Biochemist: The target is a bacterial HicB family antitoxin from a type II toxin-antitoxin system: MLGYKGYIARVEYDDSVGLLHASVVNSGPYPIANCEAEDVHTLREEFRISIDDYLASCAEDGVEPQKPFSGDLNVHIGPELHHRITVSAAAEGMSVNSWVARALQNHVG

The starting binder is a nanobody, numbered sequentially rather than by an antibody scheme: QVQLQESGGGLVQAGGSLRLSCAASGNILSFYQMGWYRQAPGKEREFVAAINRRGGTAYADSVKGRFTISRDNAKNTVYLQMNSLKPEDTAVYYCASRPREYWGQGTQVTVSS

Here is the predicted structure of the unmutated complex.
């Protein structure tokens, strides 16, 4: 995985052309940046360039950039629900975070 | 005013091949990522493949190894070569640019068993 300005890319090796590929995986329904290189050092540089090019293009066109999803979420659920989920998580030997993540995963599919 | 026009869709047997084309009315391939997206009945539109202005490509896992995106800057055209087609590939295929969004009208691809 490569990271830059909060964007994360999955790195894969393409044997058919002998190149490393990087594509952003945490920013909306499409990869906002992608790049290729023969080695990791060059790939890291190309990745940074690709992200900066994307942000510059957004600024030039007046388009809001797709924000990276960090996986962190701040919600206000109120004291009663907070207590109930804390009790439920403890009953299963889970952290509240893990319990909530599982519940959300079950609802979104 | 940029316009994108897809062509090359049709009916094909499973295991067959099709080549989609996306002709742009302006010189946008030098500035934008170009990509293919598809929408099957009852599903949300999903990313298929993209090619950036420097030639780098990306693919959805479901098409990797079977589909190839390419471009011809002289013709201002992006291509999607689709090999080893499966019934699951049946969808309307759209060409689009990012981050400035220009969308084509779509071309139907139907893969019969």
């Amino acid at each position: 995985m490569l990271g830059y300005k909060g964007y994360i890319a999955r790195v894969e090796y393409d044997d058919s052309v002998g190149l490393l590929h990087a594509s952003v995986v945490n920013s909306g329904p499409y990869p906002i940046a992608n790049c290729e290189a023969e080695d990791v050092h060059t790939l890291r540089e190309e990745f940074r360039i690709s992200i900066d090019d994307y942000l510059a293009s957004c600024a030039e066109d007046g388009v809001e950039p797709q924000k990276p999803f960090s996986g962190d979420l701040n919600v206000h659920i109120g004291p009663e629900l907070h207590h109930r989920i804390t009790v439920s998580a403890a009953a299963e030997g889970m952290s509240v975070n893990s319990w909530v993540a599982r519940a959300l995963q079950n609802h979104v599919g | 005013q940029v316009q994108l026009q897809e062509s090359g869709g049709g009916l094909v047997q499973a295991g067959g091949s099709l080549r989609l084309s996306c002709a742009a009315s302006g010189n946008i391939l030098s500035f934008y990522q170009m990509g293919w997206y598809r929408q099957a009945p009852g599903k949300e539109r999903e990313f298929v493949a993209a090619i950036n202005r420097r030639g780098g490509t990306a693919y959805a896992d479901s098409v990797k190894g079977r589909f190839t995106i390419s471009r011809d800057n002289a013709k201002n055209t992006v291509y999607l070569q689709m090999n080893s087609l499966k019934p699951e590939d049946t969808a309307v295929y759209y060409c689009a640019s990012r981050p400035r969004e220009y969308w084509g009208q779509g071309t139907q691809v139907t893969v019969s068993s």

What does the site look like?

Structural biologist: None of these binders has been made or assayed; structures and outcomes alike are predictions. The target offers a loop with Tyr30 and Pro31, strands carrying Arg10, Glu12 and Asn34, and an acidic helix that includes Asp53, Tyr54 and Asp61. All three of the binder's CDR loops make contact, as does part of its framework.

Biochemist: Taking the start as our working design, compare it with Gly56Ile. Which binds more tightly?

Structural biologist: The working design, by prediction. Gly56 in CDR2 only grazes the target's Asn34, and with isoleucine the binder cannot be placed reliably. The loop may need glycine's flexibility or small size.

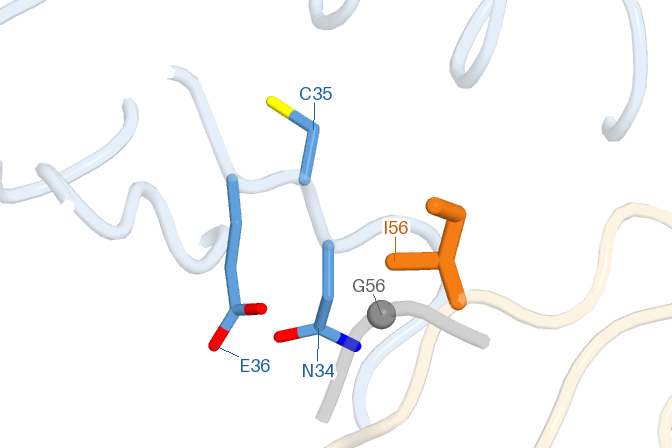
Gly56Ile near target Asn34, Cys35 and Glu36, with the old side chain gray, the new one orange and target residues blue. Only one of the repeated predictions is pictured each time, with dashes for its possible hydrogen bonds; some don't hold up in repeat predictions, and the text doesn't count them.

Biochemist: What would you expect from Arg98Ile?

Structural biologist: Probably weaker binding. Arg98 in CDR3 rests against the target's Tyr30, whereas the variant has no convincing bound arrangement. Arginine's long chain and flat, charged tip may suit an aromatic ring better than a branched hydrocarbon does.

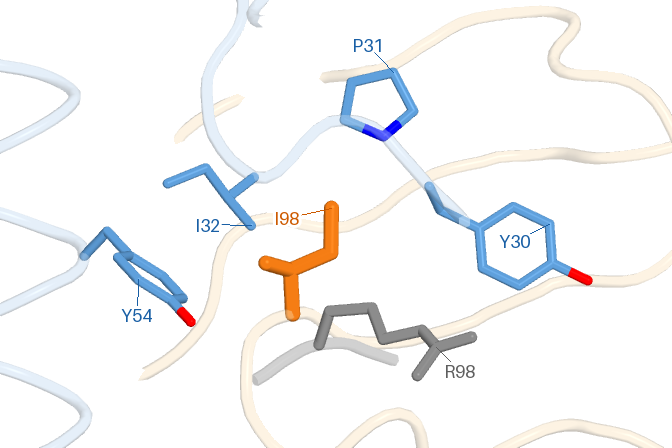
Arg98Ile with target Tyr30, Pro31, Ile32 and Tyr54.

Biochemist: Does Gly56Arg strengthen binding?

Structural biologist: No, predicted binding weakens. Glycine's light touch on target Asn34 again gives way to an uncertain placement. Since both a greasy and a charged replacement lose, I suspect bulk or backbone geometry.

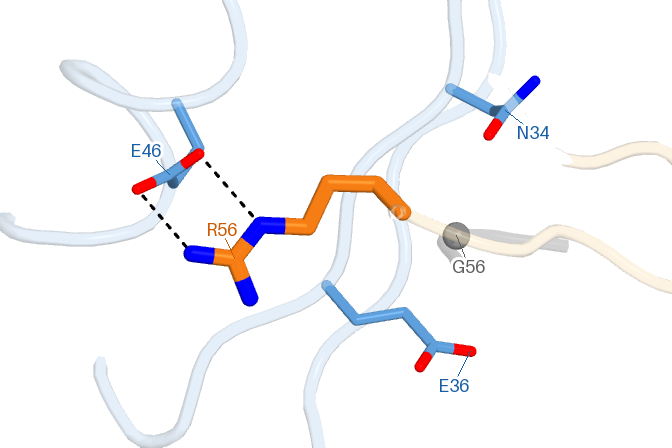
Gly56Arg with target Asn34, Glu36 and Glu46.

Biochemist: Is Arg54Val a gain or a loss, in your view?

Structural biologist: A predicted loss. Arg54 in CDR2 hydrogen-bonds to Ser50 and forms a salt bridge with Asp53 on the target helix. Valine's side chain can do neither, and no dependable complex emerges.

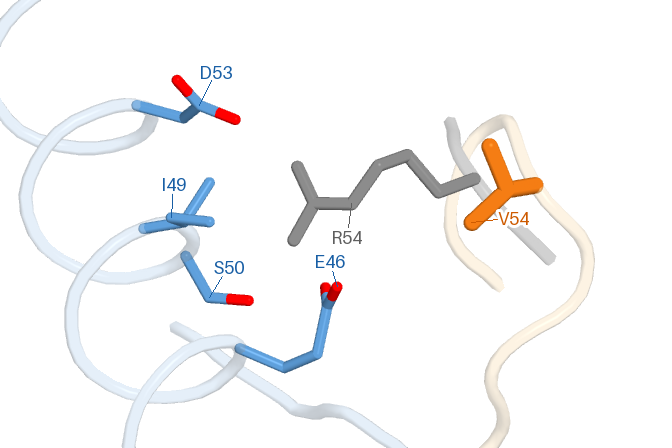
Arg54Val laid onto the earlier design's pose, with target Glu46, Ile49, Ser50 and Asp53.

Biochemist: Quick check on Arg54Glu: gain, loss or wash?

Structural biologist: Loss, as modelled, with no clear docking. The mutation replaces the partner of target Ser50 and Asp53 with a negative charge, which the acidic helix would plausibly repel.

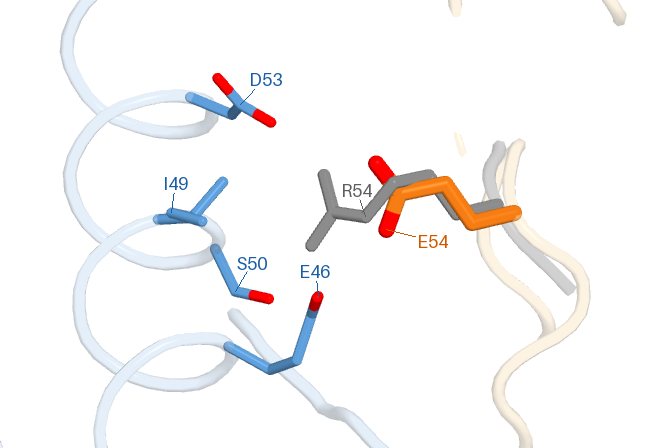
Arg54Glu laid onto the earlier design's pose, with target Glu46, Ile49, Ser50 and Asp53.

Biochemist: Which binds more tightly, Pro99Arg or the working design?

Structural biologist: The prediction favors the working design. Pro99 in CDR3 nestles against target Tyr54, Ser57 and Cys58, while arginine leaves the complex unresolved. Proline's compact ring may both fit that surface and hold the loop in shape.

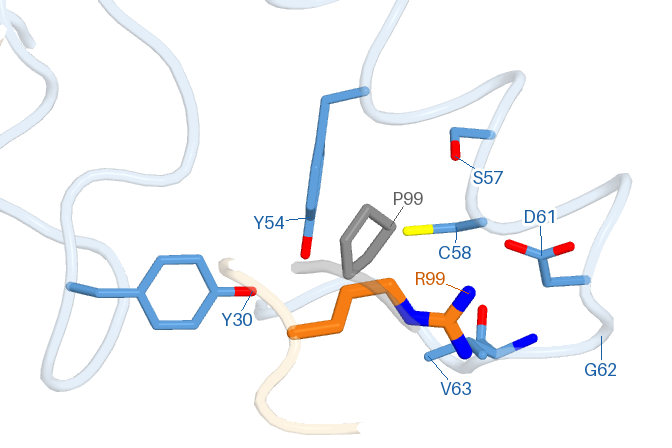
Pro99Arg laid onto the earlier design's pose, with target residues including Tyr54, Ser57, Cys58 and Val63.

Biochemist: What should happen with Ala58Ser?

Structural biologist: Expect weaker binding. Ala58 in CDR2 lies against target Asn34. Serine adds just a hydroxyl, which might be awkward to accommodate, but the variant's placement is too uncertain to show a cause.

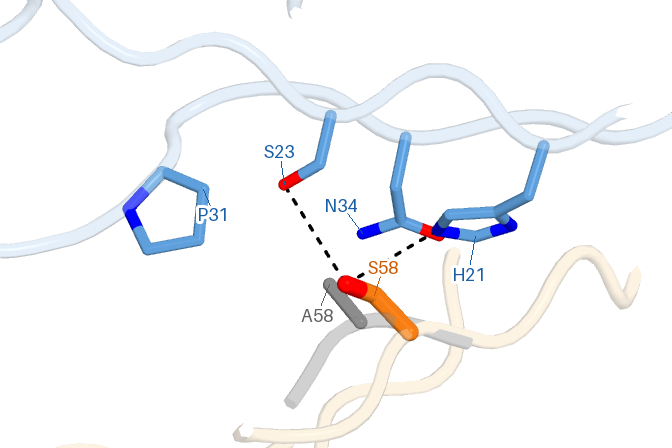
Ala58Ser with target His21, Ser23, Pro31 and Asn34.

Biochemist: Does Arg54Ile improve on the working design?

Structural biologist: No, computed binding weakens, and the binder finds no trustworthy position. Isoleucine cannot replace the polar links to target Ser50 and Asp53. Together with valine and glutamate, it suggests that arginine's reach and positive charge matter here.

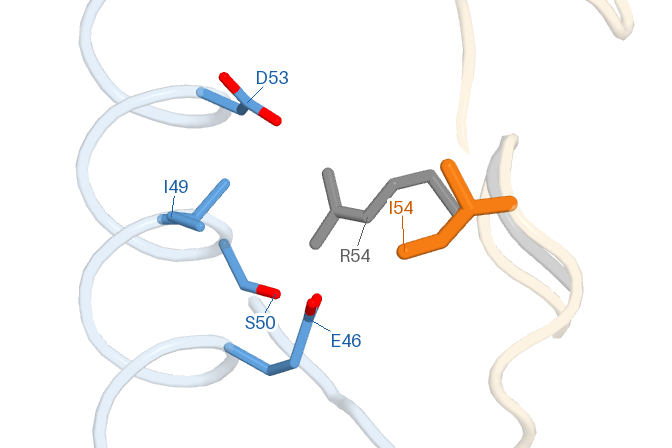
Arg54Ile laid onto the earlier design's pose, with target Glu46, Ile49, Ser50 and Asp53.

Biochemist: Would you call Asn52His a gain or a loss?

Structural biologist: A loss, going by the prediction. Asn52 in CDR2 hydrogen-bonds to both the backbone and side chain of target Asn34. Histidine yields no well-defined complex, perhaps because its ring cannot reproduce the smaller amide's geometry.

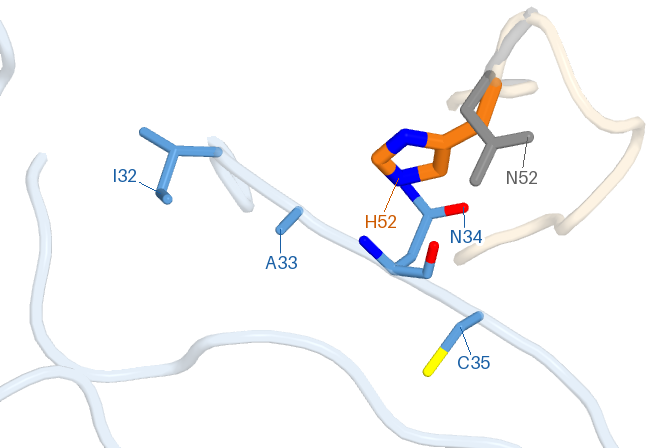
Asn52His laid onto the earlier design's pose, with target Ile32, Ala33, Asn34 and Cys35.

Biochemist: Leu29Asp: gain, loss or wash?

Structural biologist: A large predicted gain, and this becomes the working design. Neither leucine nor aspartate at this CDR1 position keeps steady contact with the target. But the binder's nearby Tyr32 leaves target Asp61, hydrogen-bonds to the backbone of target Ile32 and settles against the helix at Asp53 and Tyr54. Framework Tyr37 loses its contact with target Tyr30. The effect looks indirect: aspartate may favor a CDR1 shape that seats Tyr32 better.

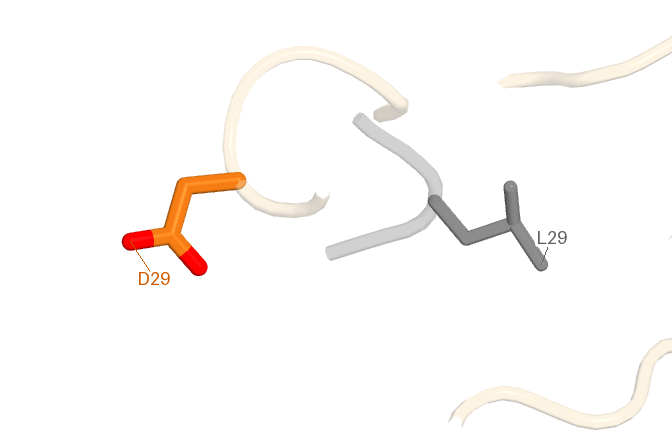
Leu29Asp, with the old binder laid onto the new pose and no target residue close enough to draw.

Biochemist: Compare Gln33Glu with that new working design. Which holds more tightly?

Structural biologist: The working design is predicted to. Gln33 in CDR1 hydrogen-bonds to the backbone of target Pro31, while glutamate merely brushes that region. An amide can donate a hydrogen bond to a backbone carbonyl and a carboxylate cannot, which probably explains the loss. New links from binder Asn52 to the target's Asn34 backbone and binder Lys64 to target Glu12 do not compensate.

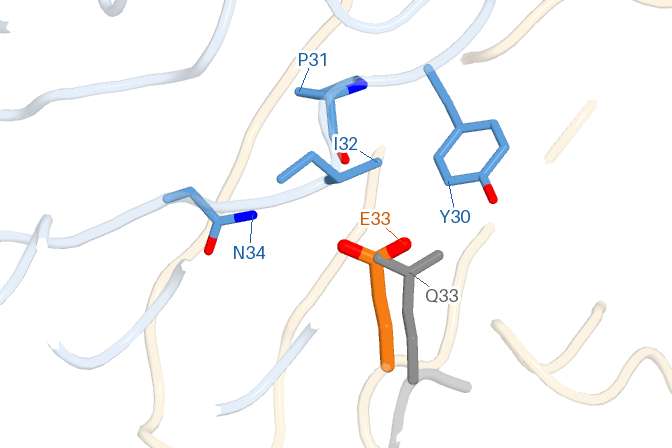
Gln33Glu with target Tyr30, Pro31, Ile32 and Asn34.

Biochemist: What would you expect if the binder carried Tyr32Ile?

Structural biologist: Expect weaker binding, most likely. The new isoleucine still touches target Asp53 and Ser57, but loses target Tyr54 and the hydrogen bond to the target's Ile32 backbone. Binder Pro99 also leaves target Val63, although binder Tyr37, Ala58 and Lys64 gain contacts. Tyrosine seems to bridge the helix and loop in a way isoleucine cannot.

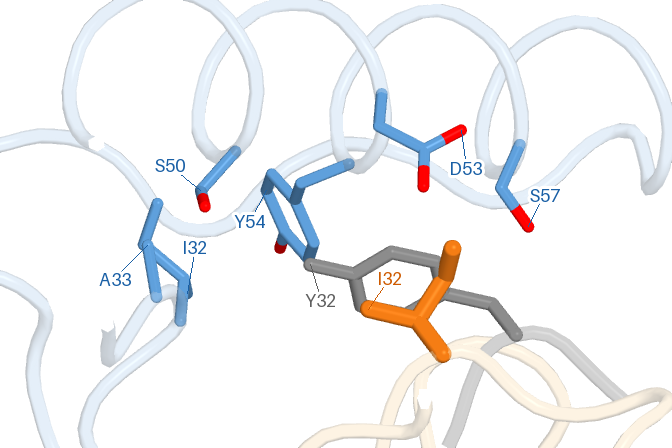
Tyr32Ile with target Ile32, Ala33, Ser50, Asp53, Tyr54 and Ser57.

Biochemist: Does Ala58Gly bring stronger binding?

Structural biologist: Yes, predicted binding improves, and it joins Leu29Asp in the working design. Alanine at this stage leans on target Pro31, whereas glycine only skims target His21, Ser23 and Asn34. Meanwhile binder Asn52 gains a hydrogen bond to target Asn34, and framework Lys64 a salt bridge to target Glu12. Removing the methyl may let this face settle more comfortably against the strands.

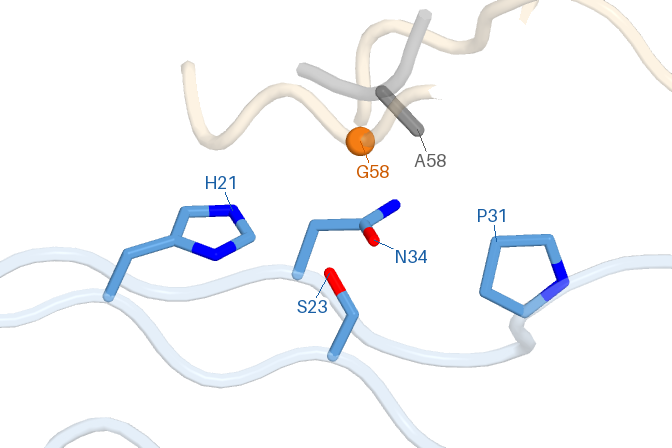
Ala58Gly with target His21, Ser23, Pro31 and Asn34.

Biochemist: Do you see Thr57Leu as a gain or a loss?

Structural biologist: Seemingly neither; it is a wash in the prediction, so threonine stays. This CDR2 residue hydrogen-bonds to target His21 through its backbone, which leucine also does. Binder Arg53 gains a salt bridge to target Glu60, while binder Tyr32 loses a bond to the target's Ser50 backbone.

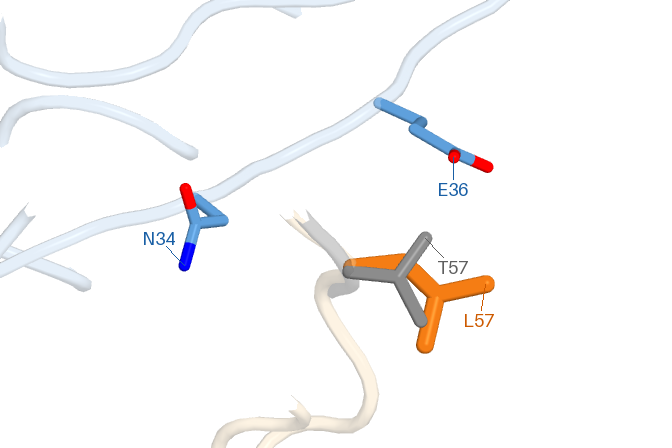
Thr57Leu with target Asn34 and Glu36.

Biochemist: Quick check on Arg98Leu: gain, loss or wash?

Structural biologist: A large computed loss. Leucine touches target Tyr30, as arginine does. Elsewhere, binder Asn52 switches from the side chain of target Asn34 to its backbone, binder Arg54 stops resting against target Asp53, and binder Arg100 gains a backbone hydrogen bond to target Asp61. Those shifts hardly explain so large a drop. With isoleucine also losing, positive charge near this acidic target may matter.

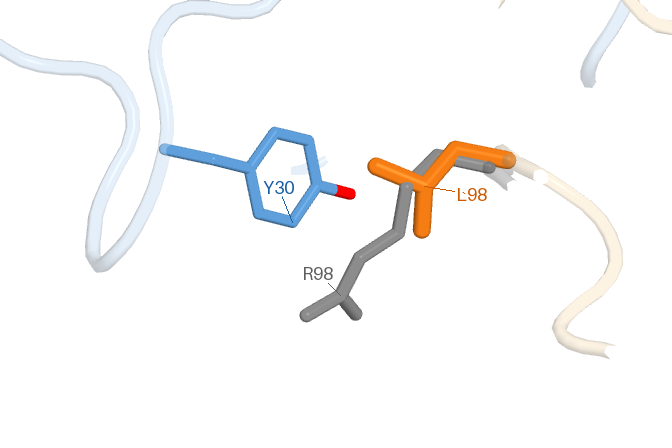
Arg98Leu with target Tyr30.

Biochemist: Between Gly58Asp and the working design, which binds more tightly?

Structural biologist: Neither; they are modelled as about equivalent, and glycine stays. Where glycine makes only glancing contact, aspartate hydrogen-bonds to target His21, Ser23 and Asn34 and presses against Pro31 and Asn34. Binder Arg53 also pairs with target Glu60. However, binder Tyr32, Asn52 and Arg54 lose links to target Ser50, Asn34 and Ile49, respectively. Those losses, plus the cost of stripping water from a carboxylate, may cancel the new bonds.

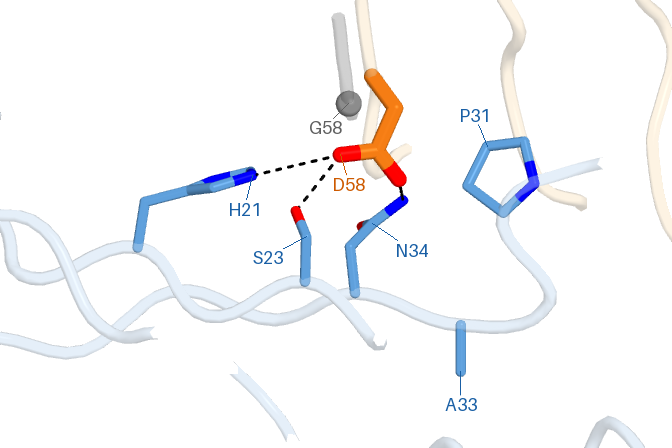
Gly58Asp with target His21, Ser23, Pro31, Ala33 and Asn34.

Biochemist: What do you expect of Gly58Pro?

Structural biologist: I expect far weaker binding. Glycine lies lightly against the target strands, but proline gives no credible docking. Its ring restricts the backbone and removes an amide hydrogen, which could distort this end of CDR2.

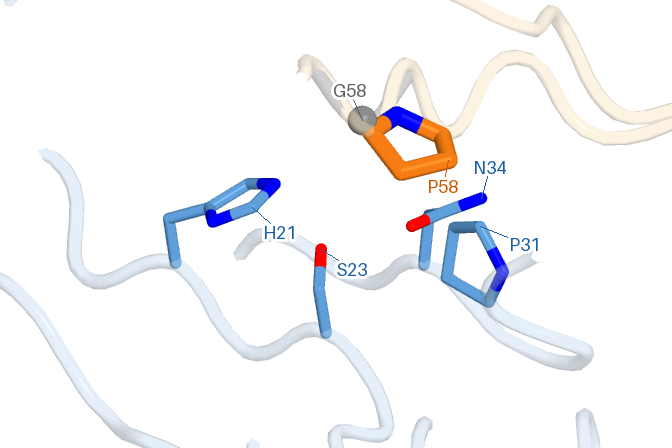
Gly58Pro laid onto the earlier design's pose, with target His21, Ser23, Pro31 and Asn34.

Biochemist: Does Tyr32Arg bind more strongly than the working design?

Structural biologist: No, predicted binding falls sharply. Tyr32 hydrogen-bonds to the backbones of target Ile32 and Ser50 and fits against Ile32, Asp53, Tyr54 and Ser57. Arginine trades all that for a salt bridge with target Asp61. Binder Tyr37 and Asn52 gain contacts, while binder Arg54 loses its packing against target Asp53. A charge pair is apparently a poor substitute for a well-seated ring.

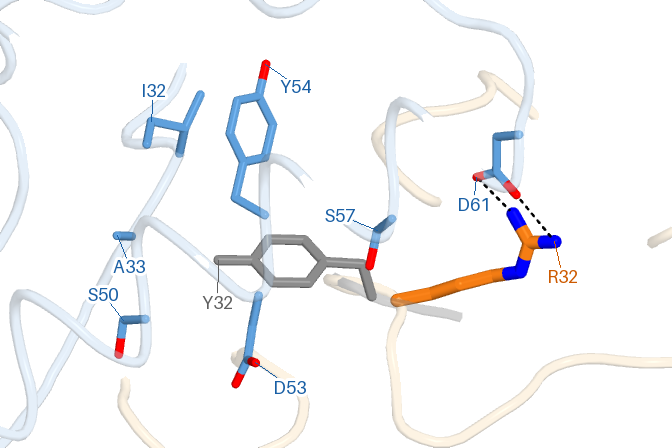
Tyr32Arg with target residues including Ile32, Ser50, Asp53, Tyr54, Ser57 and Asp61.

Biochemist: Which design is best overall?

Structural biologist: The one carrying Leu29Asp and Ala58Gly. It is predicted to bind far better than the start, with moderate confidence in its modelled interface. Its sequence is: QVQLQESGGGLVQAGGSLRLSCAASGNIDSFYQMGWYRQAPGKEREFVAAINRRGGTGYADSVKGRFTISRDNAKNTVYLQMNSLKPEDTAVYYCASRPREYWGQGTQVTVSS

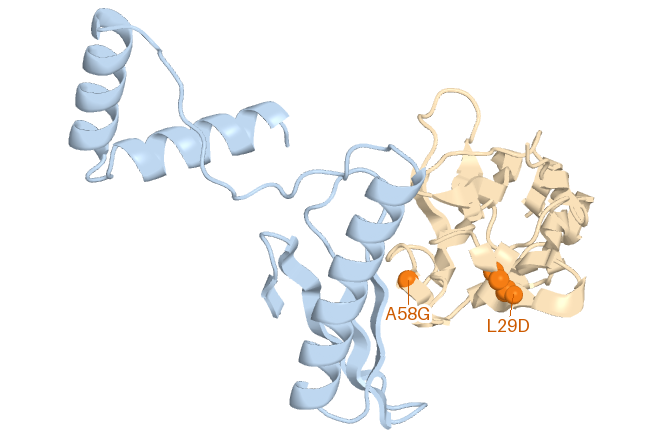
The whole final complex, target pale blue and binder pale orange, with the Leu29Asp and Ala58Gly changes as orange spheres.

Biochemist: So what does this target want from a binder?

Structural biologist: Against the target helix, the predictions favor a binder with an aromatic ring and hydroxyl at Tyr32, a compact Pro99, and positive charges at Arg53 and Arg54, which end up paired with target Asp53 and Glu46. Along the target's loop and strands, they favor amides at binder Gln33 and Asn52, bonding to the Pro31 backbone and Asn34, and binder Arg98 against Tyr30. Framework Phe47, Asp61 and Lys64 contact target Pro31, Arg10 and Glu12, though no mutation probes their importance.

They also favor aspartate over leucine at binder position 29, apparently indirectly, and glycine at 56 and 58. Aspartate is tolerated at 58, as is leucine at 57. They argue against bulk at 56, serine or proline at 58, histidine at 52, branched hydrocarbons at 54 or 98, glutamate at 33 or 54, and giving up Tyr32 or Pro99, even for a charge that complements the acidic helix.